Substitutions in a nanobody against a Rap1a immunity protein domain-containing protein

The target was a Rap1a immunity protein domain-containing protein from Alphaproteobacteria, possibly a single domain of it: MPVSPHLPRALLFGAALIATSALPGHAQPAPPENWPAIKCERYTKAYGEALSKLGRKGLSPDFLDAHQAFLASGCSIKGEVCPRSAEELNLANVMVVMGMNQGMASTFMPFACPKR

The starting nanobody, numbered sequentially like the target, was: QVQLQESGGGLVAAGGSLRLSCAASGNISSLLLVGWYRQAPGKERELVASILSNGFADYADSVKGRFTISRDNAKNTVYLAMASLKPEDTAVYYCAATRRVAGFSSSKPEDLFEYWGQGTQVTVSS

All structures and effects on binding here are a prediction model's presumably reasonable guesses, and none was measured.

The first mutant carried L32->Q in the nanobody's CDR1, and it was predicted to bind about as well as the start. Leucine had only grazed target N93, and glutamine did the same, so there was probably little to gain or lose. The starting sequence remained the working design.

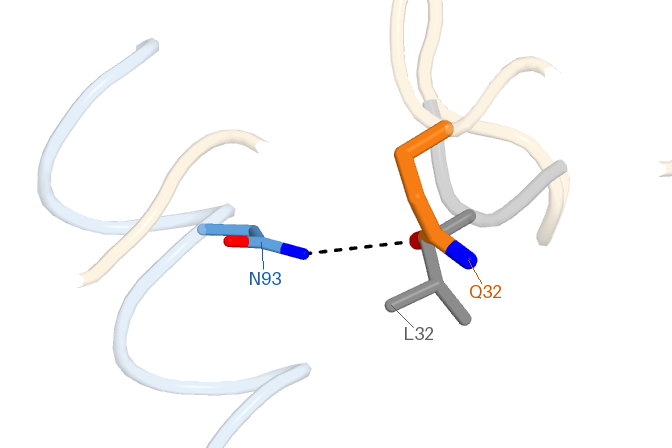
L32->Q beside target N93, with the old side chain in gray, the new one in orange and the target in blue. Throughout, dashed lines are the polar contacts of just the one model drawn; some don't hold up in repeat predictions, and the text doesn't count them.

Next came S107->T in CDR3, which also left predicted binding about the same. Neither serine nor threonine made a lasting contact with the target, so the extra methyl group apparently had nothing to act on. It was not kept.

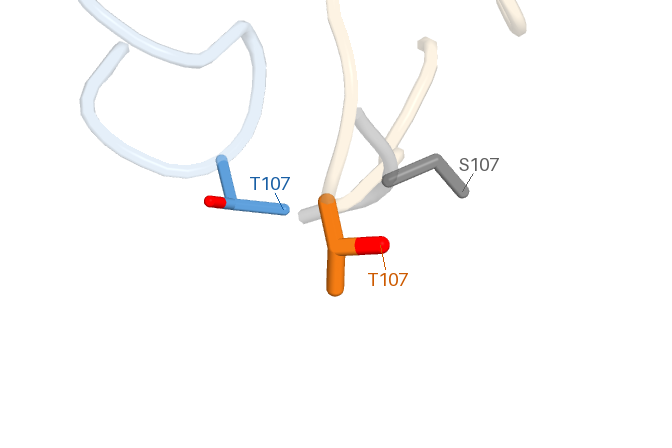
Binder S107->T, shown with target T107.

In CDR2, F56->D was predicted to bind worse. The phenylalanine had rested against V94 and M98 on a target helix, whereas the aspartate mutant could not be placed reliably. A short, charged side chain is presumably a poor partner for such a greasy surface, and phenylalanine stayed.

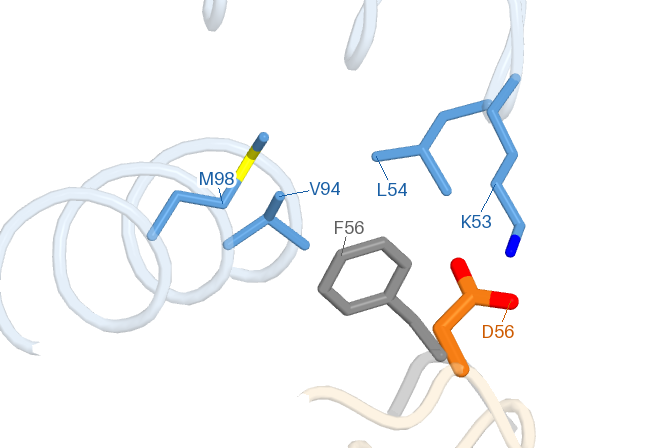
F56->D, with target K53, L54, V94 and M98.

With P109->N in CDR3, the nanobody was predicted to bind far better. Proline had simply leaned on target M100. Asparagine preserved that contact and added hydrogen bonds to the backbone of target M104 and S106. Its amide can both donate and accept hydrogen bonds, which a proline ring cannot, and this likely explains the gain. The mutant became the working design.

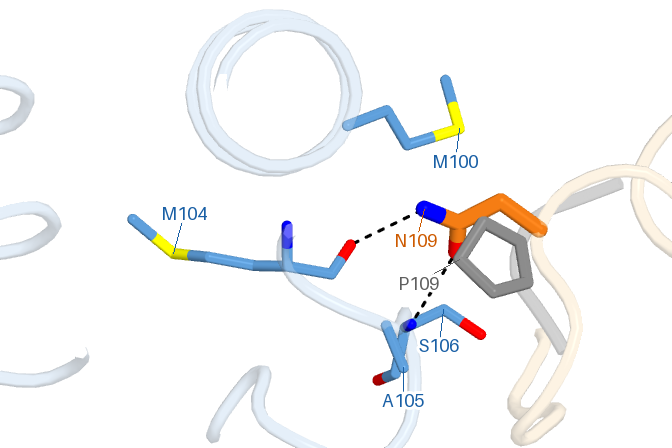
P109->N, with target M100, M104, A105 and S106.

The next mutant combined N54->S, A102->I and N109->P, and its predicted binding was worse. Binder N54 had hydrogen-bonded to target N90, which serine hardly reached. Isoleucine 102 still met target A92, but its backbone lost the bond to target N93. Proline 109 gave up the bonds to target M104 and S106. Given the previous result, that reversal was a likely contributor, though the other losses may have mattered too. None of the three was retained.

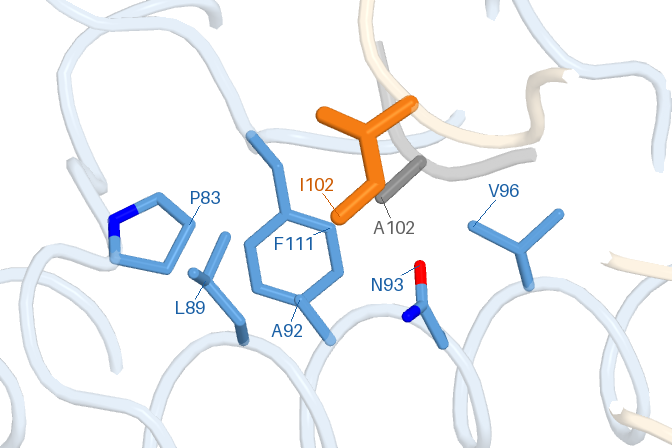
A102->I, with target residues including A92, N93 and F111.

Together, L32->E, L52->P and V101->P were predicted to bind far worse, and were dropped. Binder L52 had covered target N93, V94 and V97, binder V101 had lain against N93 and V96, and L32 had been peripheral. No dependable complex emerged afterwards. The prolines may have removed packing or distorted their loops, but the blame could not be divided among the substitutions.

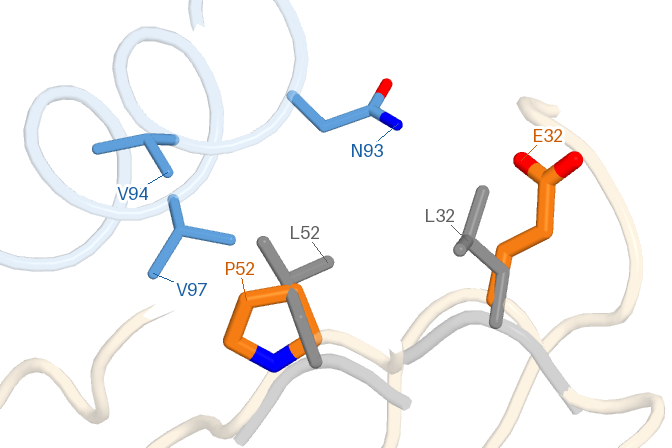
L52->P and L32->E, with target N93, V94 and V97.

On its own, S106->L in CDR3 made predicted binding far worse. This binder serine had paired backbone to backbone with the target's own S106. With leucine, a hydrogen bond from the binder backbone to that residue survived, but the pairing disappeared and the nanobody shifted on the target. A small side chain may be needed for the two backbones to line up, and the working design kept its serine.

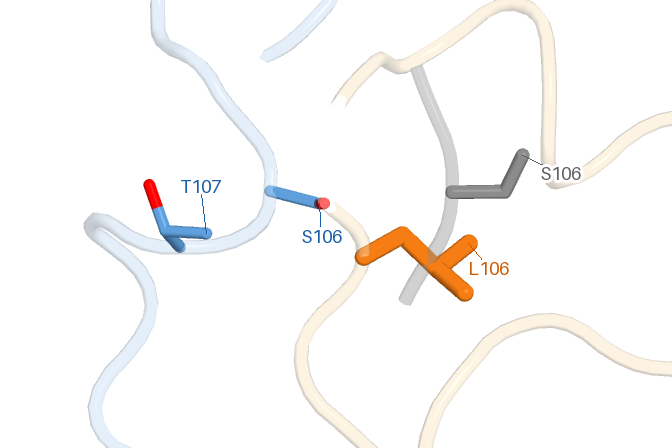
Binder S106->L, with target S106 and T107.

A mutant bearing L52->D, F56->K and L112->I was predicted to bind far worse. Binder L52 and F56 had between them covered target N93, V94, V97 and M98, while binder L112 had touched M100. The mutant had no trustworthy placement and was set aside. Putting charges against a largely nonpolar helix face was the plausible cause, since burying a charge means stripping away its water, though this combination did not isolate any one change.

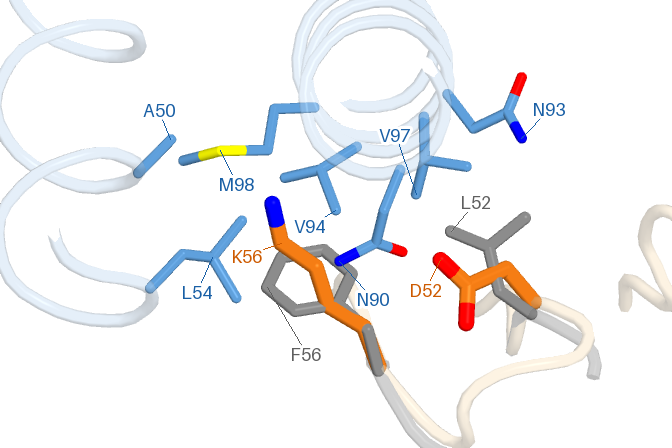
L52->D and F56->K, with target residues including N93, V94, V97 and M98.

Back in CDR1, L33->Y was also expected to bind far worse. Leucine had sat against target V97, and with tyrosine the binding arrangement became uncertain. Perhaps the site had no room for a rigid ring or no partner for its hydroxyl group. Leucine was retained.

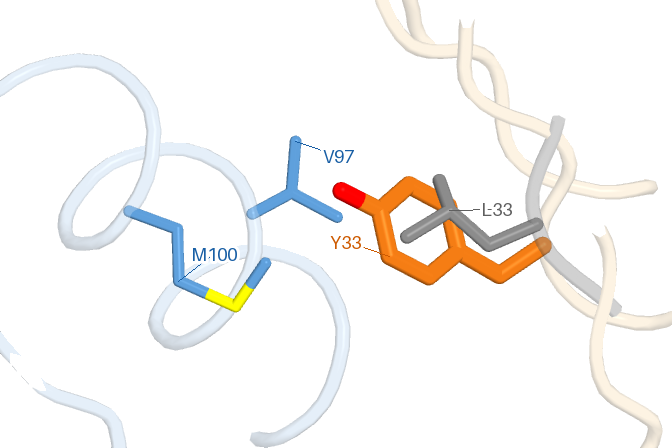
L33->Y, with target V97 and M100.

For F56->V, the prediction was far worse binding. In the working design the ring spanned target V94, V97 and M98, while valine yielded no convincing complex and was not adopted. Since valine is nonpolar too, this result and the earlier aspartate suggested that the position needed the reach and broad face of phenylalanine as well as its hydrophobicity.

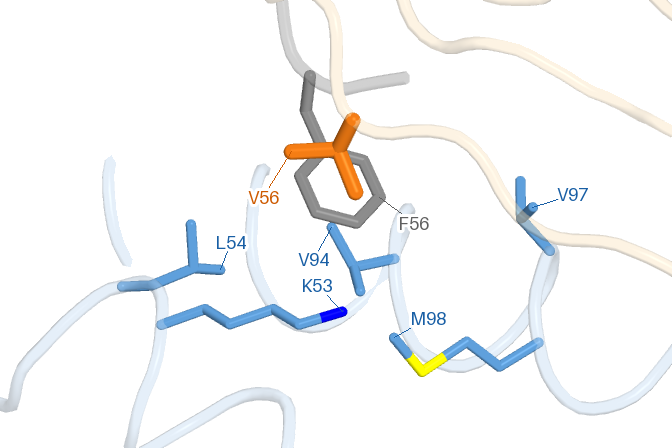
F56->V, with target residues including V94, V97 and M98.

Two residues along, D58->V was predicted to bind better. Aspartate had touched target N101 and hydrogen-bonded to it. Valine gave up that bond but stayed against N101 and reached target V97, while the backbone of binder Y59 picked up a bond to N101. Binder L47 and F113 lost contact with target M100. On balance, extending the nonpolar cover over V97 while still giving N101 a partner seemed to be the better trade. This became the working design.

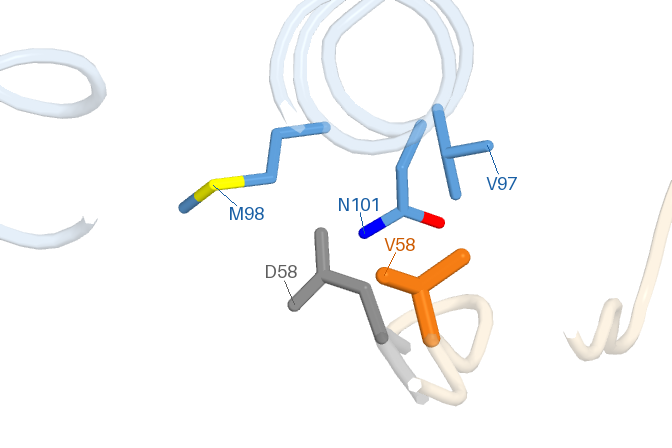
D58->V, with target V97, M98 and N101.

On that background, binder S106->F gave worse predicted binding. The ring made new contacts with target V96, M100, A105 and S106, and the bonds to target S106 from this position held. However, the backbone pairing with target T107 went, binder S105 came away from T107, and binder N109 lost its bonds to the backbone of target M104 and S106. As with leucine, bulk here appeared to disturb the loop's hydrogen bonding, and the added packing did not make up for it. Serine stayed.

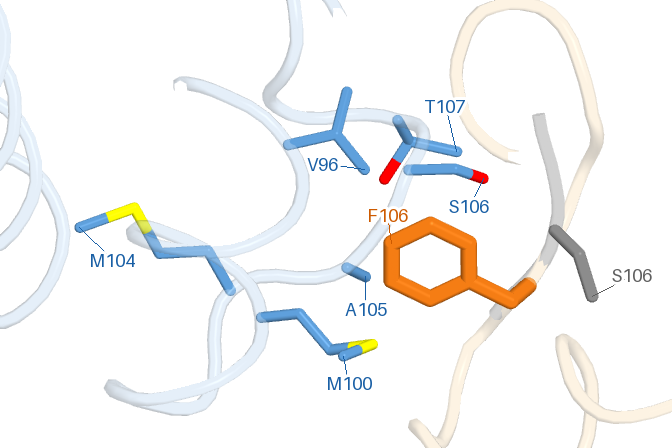
Binder S106->F, with target V96, M100 and M104 through T107.

The L33->Q mutant was predicted to bind far worse and was discarded. Where leucine had met target V97, glutamine left no reliable structure to inspect. Glutamine is fairly close to leucine in size, so crowding alone was an unlikely explanation for both this and tyrosine. The position seemed to call for an aliphatic side chain.

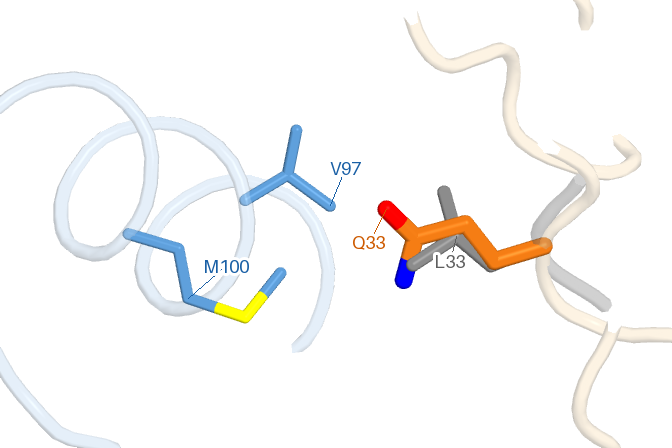
L33->Q, with target V97 and M100.

Then Y59->A, A102->L and S105->R came together, and the mutant was predicted to bind better. Position 59 bonded to target N101 through its backbone, so alanine could do the same job. Leucine 102 lost the backbone bond to target N93, but kept target A92 and extended to F111, a natural partner for a nonpolar side chain. Serine 105 had merely rested on target T107, whereas arginine, a long hydrogen-bond donor, bonded to the backbone of target T107 and M109. The backbones of binder A60 and F104 also gained bonds to target N101 and S106, respectively. Any of these changes could have helped, and all three substitutions entered the working design.

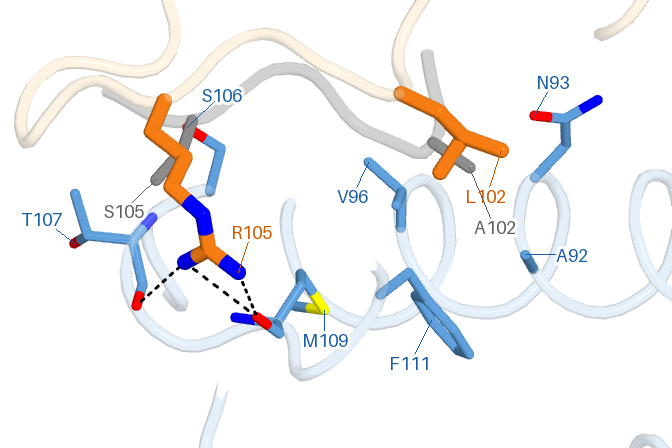
A102->L and S105->R, with target residues including A92, T107, M109 and F111.

Tried alone, L112->I left predicted binding essentially unchanged. Leucine at this stage lay against target S106. Isoleucine met target M100 instead, and binder N109 lost its bond to the backbone of target S106. The substitution was not kept, but its mildness supported the idea that the charges at binder 52 and 56 had caused the earlier loss.

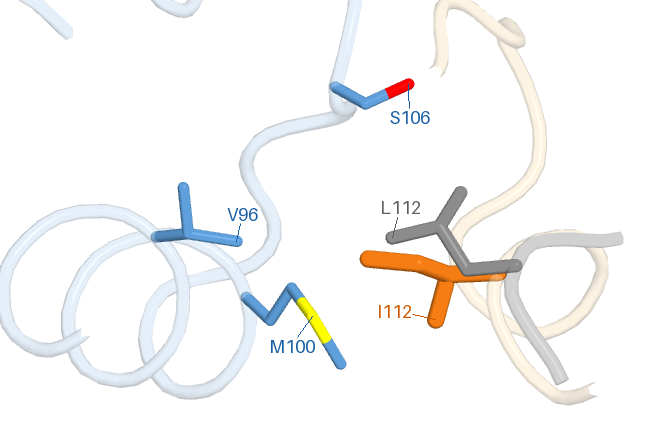
L112->I, with target V96, M100 and S106.

Combining L32->Y, L33->Q and N54->S led to far worse predicted binding. The original residues had, in turn, brushed target N93, pressed against V97 and hydrogen-bonded to N90, and the mutant could not be positioned with any certainty. L33->Q had been very damaging alone and may have sufficed here, leaving the effects of its companions unknown.

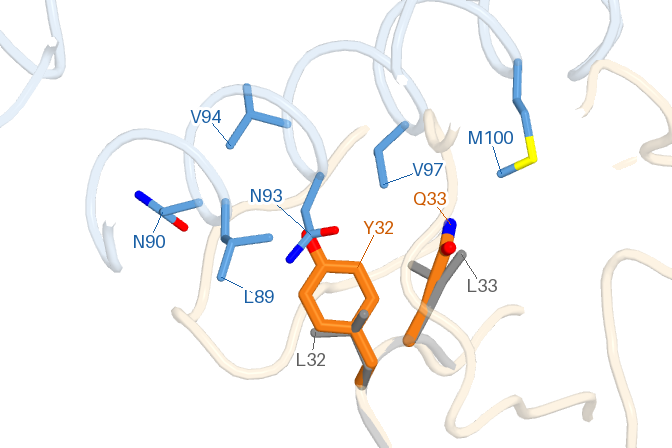
L32->Y and L33->Q, with target residues including N90, N93 and V97.

The best design overall therefore carried D58->V, Y59->A, A102->L, S105->R and P109->N. It was predicted to bind far better than the start, with a confidently modelled interface, and its sequence was: QVQLQESGGGLVAAGGSLRLSCAASGNISSLLLVGWYRQAPGKERELVASILSNGFAVAADSVKGRFTISRDNAKNTVYLAMASLKPEDTAVYYCAATRRVLGFRSSKNEDLFEYWGQGTQVTVSS

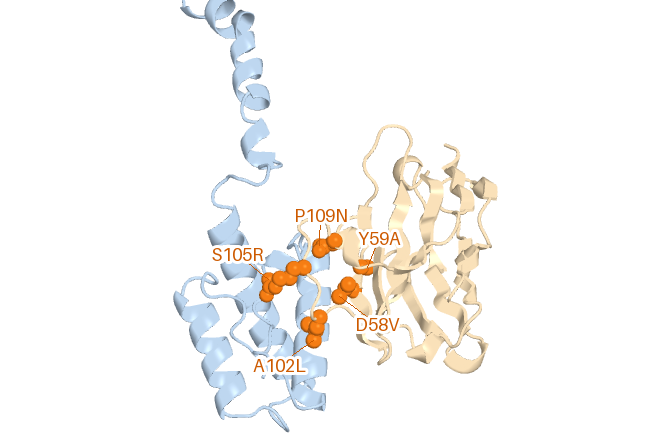
The final complex, with the target in pale blue, the nanobody in pale orange and the substituted side chains as orange spheres.

So what did this target want from a binder? Along the target helix bearing V94, V97 and M98, the predictions favored well-fitted nonpolar side chains: leucine at binder 33 and 52, phenylalanine at 56 and valine at 58. Binder V101 and L102 continued that cover onto target V96, A92 and F111, although they, like L52, were never changed alone. The helix's polar residues had polar partners, with binder N54 bonding to target N90 and the backbone of binder 59 and 60 to target N101.

Along target M104 to M109, the predictions favored hydrogen bonds to the backbone. Asparagine at binder 109 had the clearest support, a small serine suited binder 106, and arginine at binder 105 belonged to a favorable combination. Binder 32, 107 and 112 each tolerated the single substitution tried. The predictions argued against charges on the hydrophobic helix face, a polar or aromatic residue at binder 33, a smaller one at 56, probably prolines at 52 or 101, and bulk at 106, even when that bulk brought new contacts.